# Mutations in a helical minibinder against a putative bacterial restriction endonuclease domain

A phenylalanine on one of the target's helices lay at the centre of the binding site, ringed by side chains from two binder helices. The target was a bacterial protein containing a putative restriction endonuclease domain, and the binder was an 87-residue miniprotein. All structures, and all gains, losses and ties described here, were computed rather than measured.

Target sequence: MADAIEIDNTEEKRKFTYADYLKWEGPERYQLIKGEAYMMASPSVEHQAILRELTIHFGSWLRGKPCQVFSAPLDVRLFPKKDNSDDTVVQPDLLVVCDKSKLAKNSINGAPELVVEILSPSNTHKELFLKFQYYLEAGVKEYWIINPESKHVLVHLFEDGHITSALYKENAAISVSVLPGLVINLGEIW

Starting binder sequence: MTRVERDLKQFLKNYAELHDIDEKSPDVEEVLKYIRNFIYSQGLLLLRRLEREYGLSEEEREAFLSYTKRLAEKMMEEFKKILKERS

Backbone model:
Amino acid sequence: MADAIEIDNTEEKRKFTYADYLKWEGPERYQLIKGEAYMMASPSVEHQAILRELTIHFGSWLRGKPCQVFSAPLDVRLFPKKDNSDDTVVQPDLLVVCDKSKLAKNSINGAPELVVEILSPSNTHKELFLKFQYYLEAGVKEYWIINPESKHVLVHLFEDGHITSALYKENAAISVSVLPGLVINLGEIW
Amino acid sequence: MTRVERDLKQFLKNYAELHDIDEKSPDVEEVLKYIRNFIYSQGLLLLRRLEREYGLSEEEREAFLSYTKRLAEKMMEEFKKILKERS
């Protein structure tokens, strides 16, 4: 029992909330995952180039349609509370929101329908598994993890508690499940 | 193998390939720990939904938790098999 739910808690750290997060300033950017702060690395040129191409493909297709694409920096509060006591604030590289009630002035309040994360060398397995868990819990429908080094994309579809996962290689075409009719040809984003 | 187990096995296979993990990778034990924690967390999430929708006795809740732990252990073994096949 303890082994299955044991979270590494040898690290004794203050737990932060969105209220705390709002007070932080400076050039460093952070994410909060269940009260733990994670410093974000500066993106590489390669990371930015992939993000640019994805933004073009999603943005061009979405023009005139109800869903909207956004790219980082932009705060996403996965479990928002009115008193700002929520403790999970992420900044996905790219996201799609179809439910306009989630759009606040300075944040997305609730789960985007689609989240894309582009890996950097600083990402840890701990961070990745936690994000996977909380994107699923929050109600994200489609979650992409892009590895620039291998040029592979792992796509997770979350539906009614089920997880469907598919790995796409360098030149594959990916049909975006939450945006029927949009196909991303991966050869165009590297 | 159930649908849940099949889906989890595919997730683990894809995770290993995405991160280029094999038996000799220094992070294997860390990944195994988070696989276990992830699966247990998914079981707890499902349990909360079932309790909300149907109500569960204490005995049913305990049996579900026991099943979730066994599932986590099974998937850790499947991951080890996947890594061996990749070597």
């Amino acid at each position: 029992m303890a082994d299955a739910i044991e979270i590494d808690n040898t690290e004794e750290k203050r737990k932060f909330t969105y209220a705390d997060y709002l007070k932080w300033e400076g050039p460093e950017r952070y994410q909060l995952i269940k009260g733990e702060a994670y410093m974000m690395a500066s993106p590489s040129v390669e990371h930015q180039a992939i993000l640019r191409e994805l933004t073009i493909h999603f943005g061009s297709w979405l023009r005139g349609k109800p869903c909207q694409v956004f790219s980082a920096p932009l705060d996403v509060r996965l479990f928002p509370k009115k008193d700002n006591s929520d403790d999970t604030v992420v900044q996905p590289d790219l996201l799609v929101v179809c439910d306009k009630s989630k759009l606040a002035k300075n944040s997305i309040n609730g789960a985007p329908e689609l989240v894309v994360e582009i890996l950097s060398p600083s990402n840890t397995h701990k961070e990745l598994f936690l994000k996977f868990q909380y994107y699923l819990e929050a109600g994200v429908k489609e979650y992409w993890i892009i590895n620039p080094e291998s040029k592979h994309v792992l796509v997770h579809l979350f539906e009614d508690g089920h997880i469907t996962s598919a790995l796409y290689k360098e030149n594959a075409a990916i049909s975006v499940s939450v945006l029927p009719g949009l196909v991303i040809n991966l050869g165009e984003i590297w | 193998m159930t649908r849940v187990e099949r889906d989890l096995k595919q997730f683990l296979k894809n995770y290993a390939e995405l991160h280029d993990i094999d038996e000799k990778s220094p992070d294997v034990e860390e990944v195994l720990k988070y696989i276990r924690n992830f699966i247990y967390s998914q079981g707890l999430l499902l349990l909360r939904r079932l309790e909300r929708e149907y109500g569960l006795s204490e005995e049913e809740r305990e049996a579900f938790l026991s099943y979730t732990k066994r599932l986590a252990e099974k998937m850790m073994e499947e991951f080890k098999k996947i890594l061996k096949e990749r070597s």

That phenylalanine, F129, shared its helix with H125, F132 and Q133. Beside them, target strands presented L154, S165 and L167. Each trial mutated the best binder so far, called the parent, and was compared with it.

## F to E at position 38

Mutating F to E at position 38, in binder helix 2, was predicted to impair binding severely. The phenylalanine had rested against target F129, F132, Q133 and I163, whereas the glutamate kept only F132. Binder S41 also lost its hydrogen bond to target Q133. A negative charge was probably costly in this largely nonpolar patch, and the parent was retained.

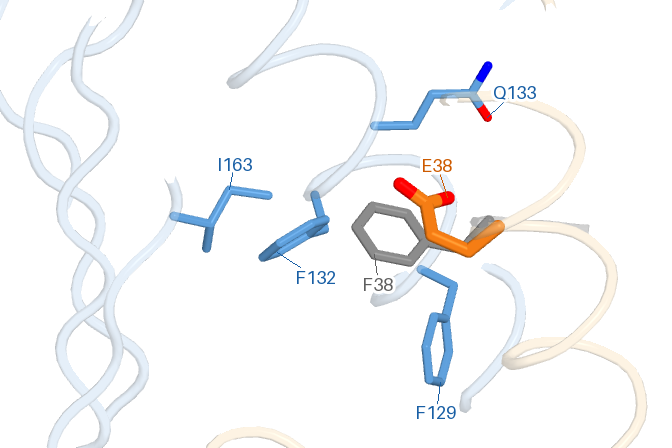
F to E at binder position 38 near target F129, F132, Q133 and I163, with the old side chain gray, the new one orange and target residues blue. The close-ups each come from a single predicted structure, whose polar contacts are dashed; the text counts only contacts that most of the models share.

## D to E at position 7 and N to D at position 14

With D to E at position 7 and N to D at position 14, both in helix 1, the design ranked far lower and was dropped. Residue 7 only grazed target H162 and I163 in either form. D14 still lay against target L154 and L167 but lacked the asparagine's hydrogen bond to the S165 backbone. A carboxylate beside two leucines was a plausible cause, although the mutations were not separated.

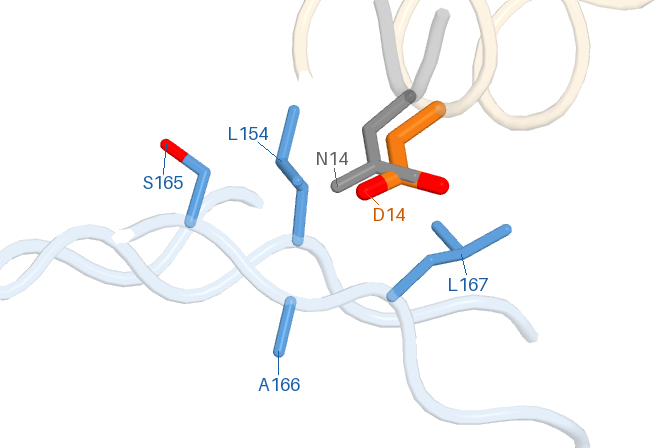
N to D at binder position 14, with target L154, S165, A166 and L167.

## Q to Y at position 10

Q to Y at position 10 left predicted binding essentially unchanged. This helix 1 glutamine had only brushed target S165, and the tyrosine found no lasting partner. The position appeared peripheral, and Q10 stayed.

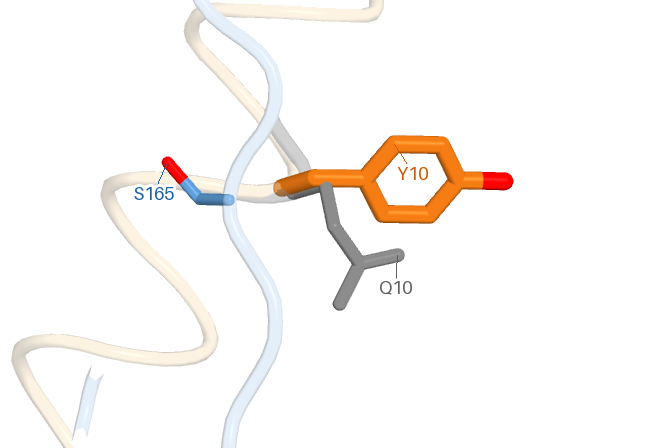
Q to Y at binder position 10, beside target S165.

## L to R at position 18 and K to S at position 33

Combining L to R at position 18 with K to S at position 33 made the design much less likely to bind, by the model. In helix 1, L18 had nestled among target I145, N147, H152, L154 and L167, with a backbone hydrogen bond to N147. The binder now adopted a different pose, in which R18 had no stable contact. Residue 33, in helix 2, had none before or after. Exclusion of a long, charged side chain from the leucine's pocket was the likelier explanation, though not tested alone. Neither mutation was kept.

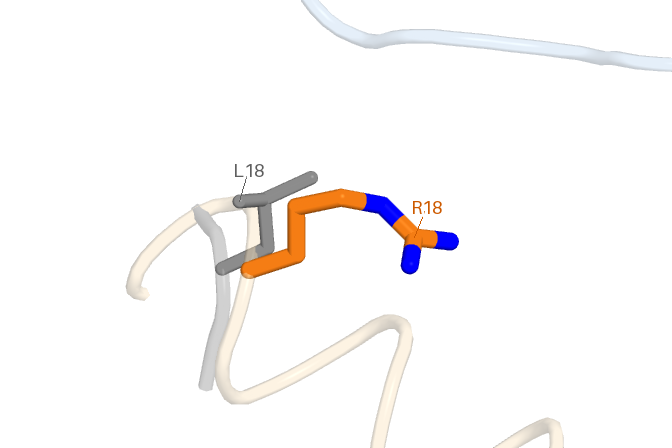
L to R at binder position 18, with the old binder overlaid on the new pose and no target residue near enough to draw.

## N to S at position 37

The design carrying N to S at position 37 ranked about level with the parent, which remained in place. Neither side chain at this helix 2 position engaged the target consistently, so shortening it apparently cost little.

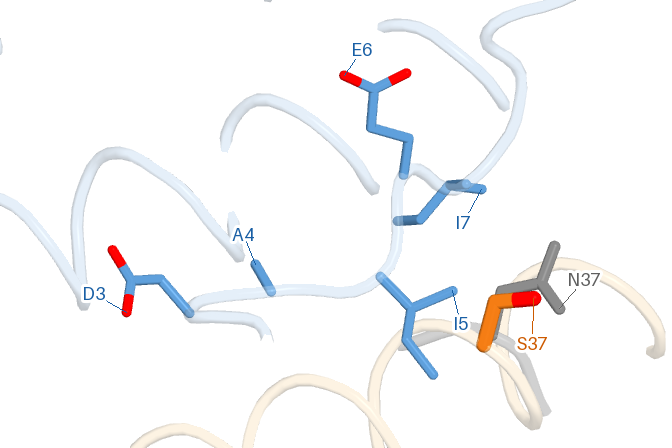
N to S at binder position 37, with target D3, A4, I5, E6 and I7.

## Y to V at position 15 and Q to N at position 42

A large predicted loss of binding followed Y to V at position 15 together with Q to N at position 42. Y15, in helix 1, had packed against target H125 and F129 and hydrogen-bonded to H125. Valine, short and lacking a hydroxyl, reached only F129, while N42 in helix 2 preserved the contact with target L136. Binder F11 also lost touch with target F129. These changes pointed to the tyrosine without isolating it, and the pair was discarded.

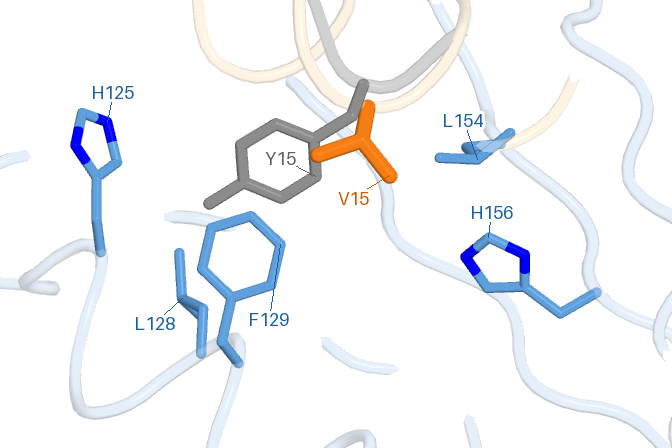
Y to V at binder position 15, with target H125, L128, F129, L154 and H156.

## Y to L at position 34

Y to L at position 34 was predicted to improve binding. The helix 2 tyrosine had lain against target K126 and F129, and the leucine held both while adding H125. A smaller, branched aliphatic side chain may have fitted this face of the target helix more snugly than a flat ring. This design became the parent.

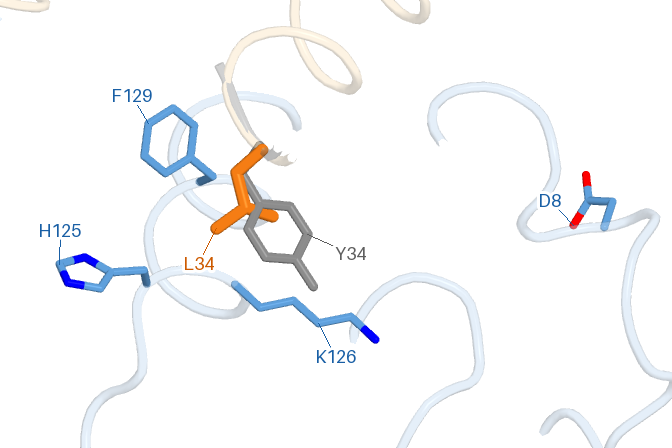
Y to L at binder position 34, with target D8, H125, K126 and F129.

## L to F at position 34

Changing L to F at position 34 gave a design that ranked far below the new parent. The phenylalanine touched the same target residues, H125, K126 and F129, so the contacts did not explain the drop. Taken with the tyrosine result, it suggested that shape mattered beyond hydrophobicity. L34 was retained.

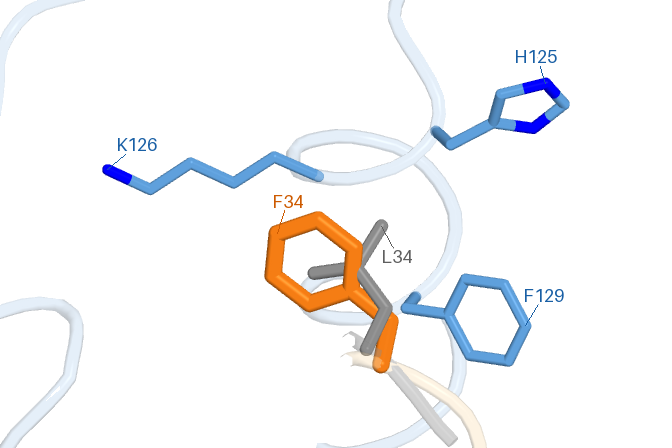
L to F at binder position 34, with target H125, K126 and F129.

## N to Y at position 14 and V to F at position 31

N to Y at position 14, paired with V to F at position 31, was predicted to impair binding. Y14 spread across target L154, S165, A166 and L167 but gave up the hydrogen bond to the S165 backbone. In helix 2, F31 met target H125 and F129, as the valine had. The pose shifted, separating binder Y15 from target H125 and breaking the salt bridge from binder E17 to target K169. Either added ring could have displaced the binder, and neither was carried forward.

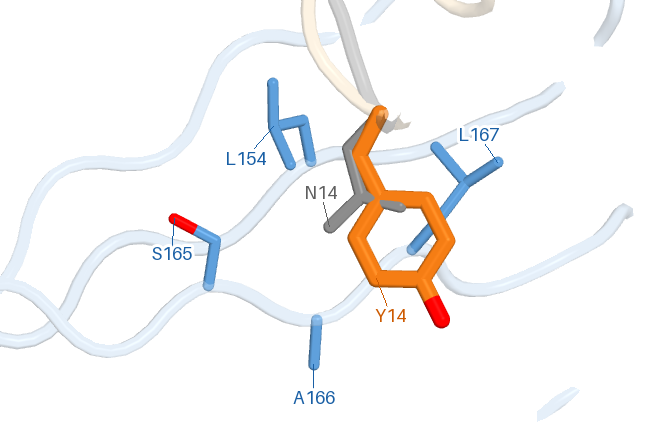
N to Y at binder position 14, with target L154, S165, A166 and L167.

## V to Y at position 31 and S to D at position 41

By the model, V to Y at position 31 plus S to D at position 41 made binding far less likely. Y31 gained a hydrogen bond to target H125 but lost F129, and binder D27 lost its own bond to H125. Further along helix 2, D41 only skimmed target Q133, to which the serine had hydrogen-bonded. Crowding at H125, the new charge, or both may have been responsible. The parent stood.

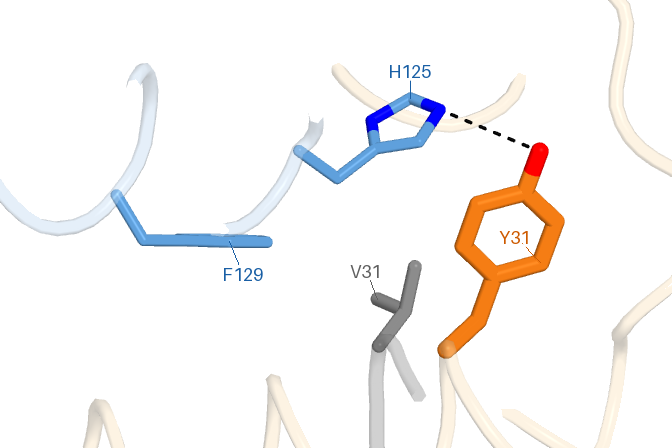
V to Y at binder position 31, with target H125 and F129.

## N to H at position 37

N to H at position 37 had no appreciable effect on predicted binding and was not adopted. The asparagine had glanced off target A4, and the histidine made no persistent contact. Binder Y40 and L44 lost target I5, and binder S41 lost its bond to target Q133, suggesting that these contacts were dispensable here.

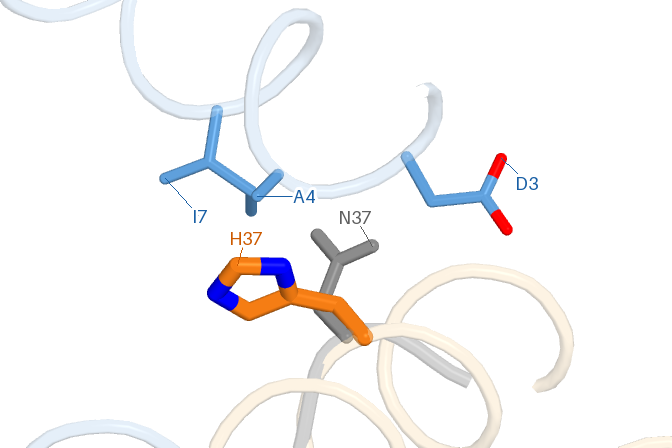
N to H at binder position 37, with target D3, A4 and I7.

## F to Q at position 38

With F to Q at position 38, the design was about as likely to bind as the parent, by the model. In this parent, F38 packed against target F132, Q133 and L136. The glutamine instead met F129 and hydrogen-bonded to Q133, in a shifted pose that cost binder N14 its bond to the target S165 backbone. Because glutamine resembles glutamate in size, the earlier penalty probably reflected charge more than loss of the ring, although the parents differed. F38 stayed.

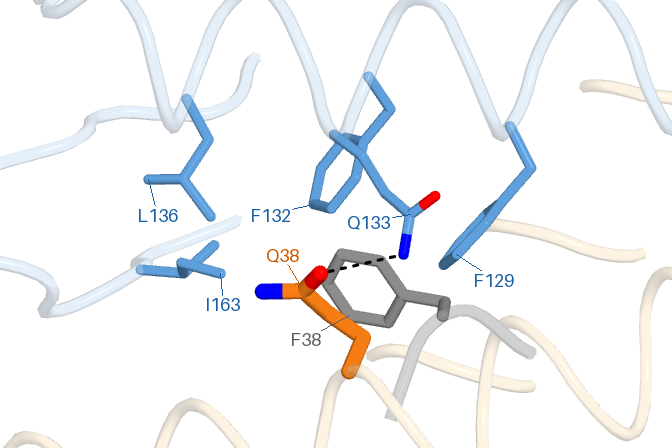
F to Q at binder position 38, with target F129, F132, Q133, L136 and I163.

## R to N at position 3

The mutation R to N at position 3 ranked lower than the parent and was set aside. From the start of helix 1, the arginine had reached target H162, whereas the shorter asparagine made no steady contact. Binder Y40 and L44 also parted from target I5, but that had happened before without penalty. The arginine's reach therefore seemed useful at this edge of the site.

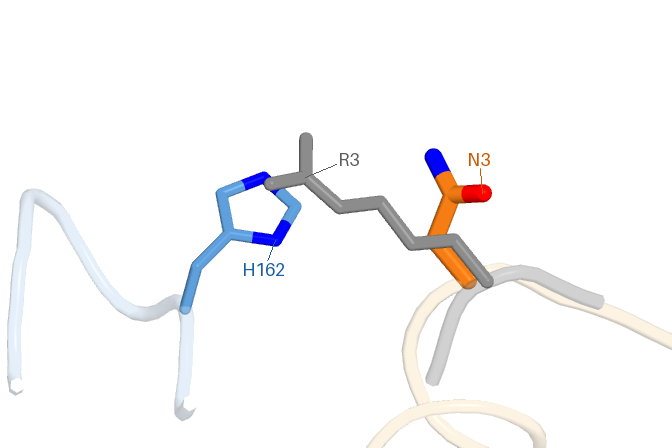
R to N at binder position 3, beside target H162.

## N to L at position 14 and R to K at position 49

N to L at position 14 with R to K at position 49 made the design more likely to bind, by the model. L14 gave up the hydrogen bond to the target S165 backbone but covered L154, S165, A166 and L167. Residue 49, in helix 2, had no regular target contact in either form. Leucine plausibly suited this nonpolar strand surface without the charge of aspartate or the bulk of tyrosine, though its effect was not isolated. Both mutations passed into the new parent.

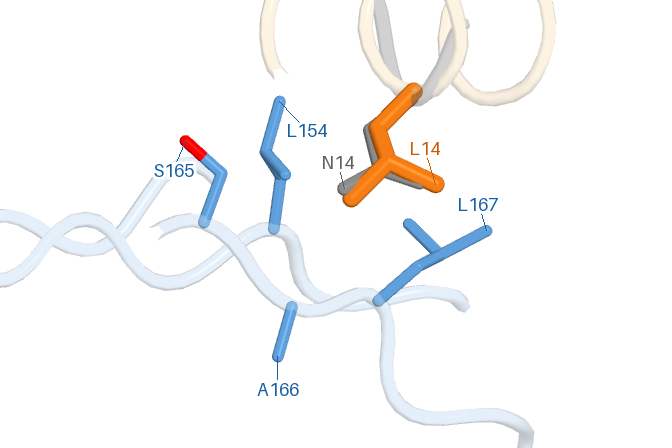
N to L at binder position 14, with target L154, S165, A166 and L167.

## D to E at position 7 and L to F at position 45

Predicted binding held steady after D to E at position 7 and L to F at position 45. D7 had contacted target I163, and the longer E7 added hydrogen bonds to H162 and the I163 backbone. F45, in helix 2, leaned on target E137 as the leucine had. The extra bonds brought no net gain, perhaps because they competed with water, and the parent was kept. The apparent tolerance of E7 also cast more suspicion on D14 in the earlier pairing.

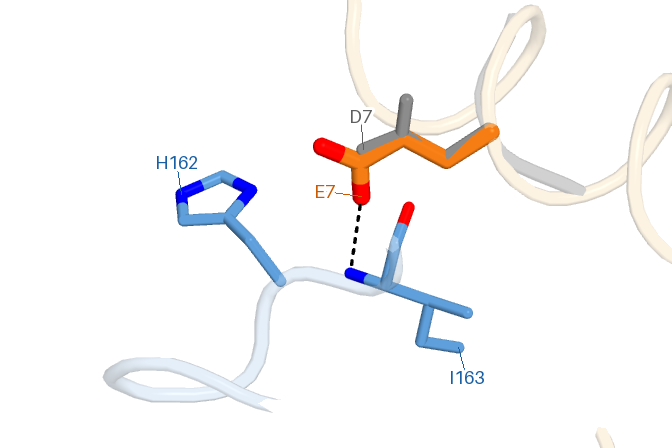
D to E at binder position 7, with target H162 and I163.

## L to F at position 45 and L to R at position 46

L to F at position 45 alongside L to R at position 46 ranked on a par with the parent. Residue 45 again kept target E137, while its helix 2 neighbour had no sustained target contact before or after. This rim seemed to accommodate larger side chains without rewarding them, and neither mutation was taken up.

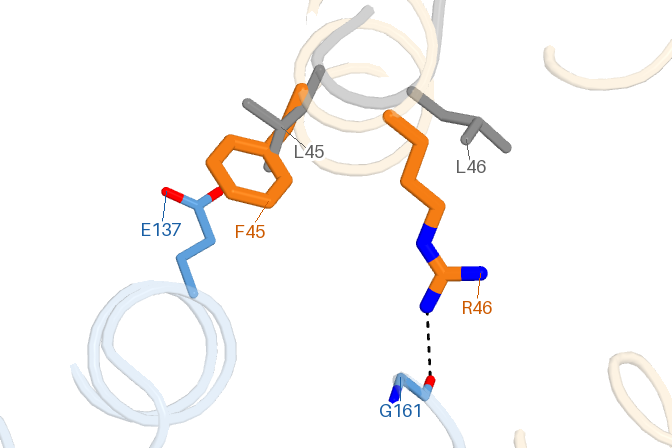
L to F at binder position 45 and L to R at position 46, with target E137 and G161.

## L to R at position 46

On its own, L to R at position 46 was predicted to be neutral for binding. The leucine had not engaged the target, and the arginine merely grazed target G161, consistent with a position outside the main interface. The parent was unchanged.

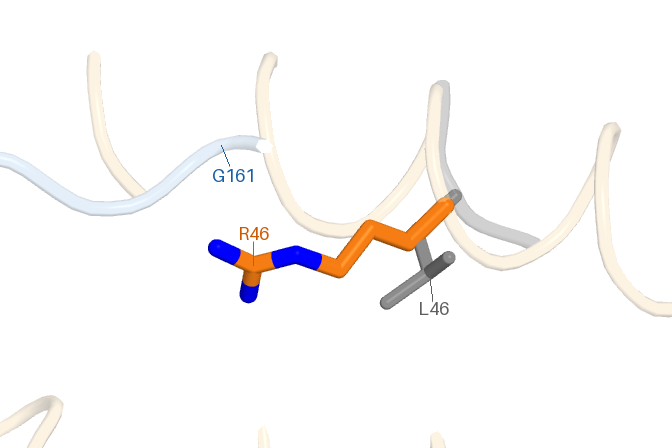
L to R at binder position 46, near target G161.

## V to A at position 28 and L to R at position 46

V to A at position 28 combined with L to R at position 46 was predicted to impair binding. Neither helix 2 position held a steady target contact, but binder K33 lost a salt bridge to target D8, and binder L44 lost target I5. Since R46 alone had been neutral, A28 was implicated. Its effect was presumably indirect, perhaps through looser packing within the binder. The pair was not kept.

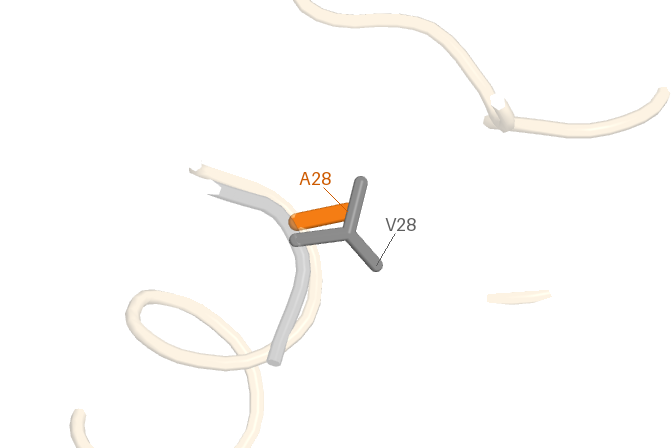
V to A at binder position 28, with no target residue near enough to draw.

## The resulting design and the preferences of the site

The best design carried Y to L at position 34, N to L at position 14 and R to K at position 49. It ranked far higher than the starting binder, and its interface was predicted with confidence.

Final binder sequence: MTRVERDLKQFLKLYAELHDIDEKSPDVEEVLKLIRNFIYSQGLLLLRKLEREYGLSEEEREAFLSYTKRLAEKMMEEFKKILKERS

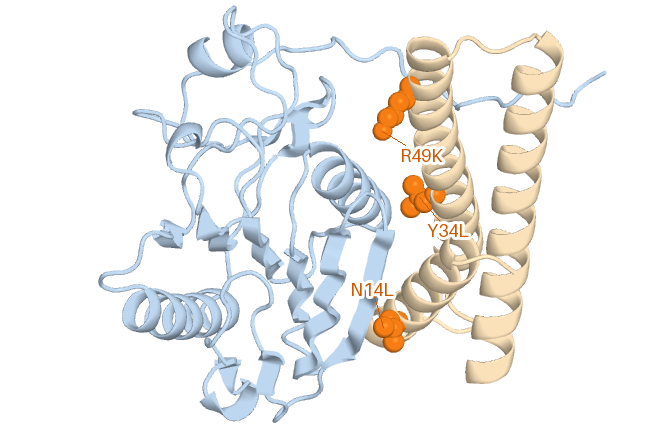
The final complex, with the target pale blue, the binder pale orange and side chains that differ from the start as orange spheres.

Around target H125 and F129, the predictions favored close, mostly nonpolar packing from binder F11, Y15, V31, L34 and I35, with Y15 and D27 hydrogen-bonding to H125. Position 34 preferred leucine to either aromatic residue tried. Position 38 accepted phenylalanine or neutral glutamine. On the target strands, the favored arrangement placed binder L14 and L18 against L154 and its neighbours, with binder E17 pairing with target K169, although the evidence for both leucines came from double mutations. At the edge, the long binder R3 was preferred over asparagine beside target H162.

The predictions disfavored designs with a charge at position 14, 18, 38 or 41, a ring at 31 or 34, or a shortened side chain at 3, 15 or 28, with several of these tested only in pairs. Positions 10, 37, 45 and 46 tolerated the substitutions tried. Overall, the model favored well-fitted leucines and preserved contacts with H125 over added bulk or extra hydrogen bonds at the rim.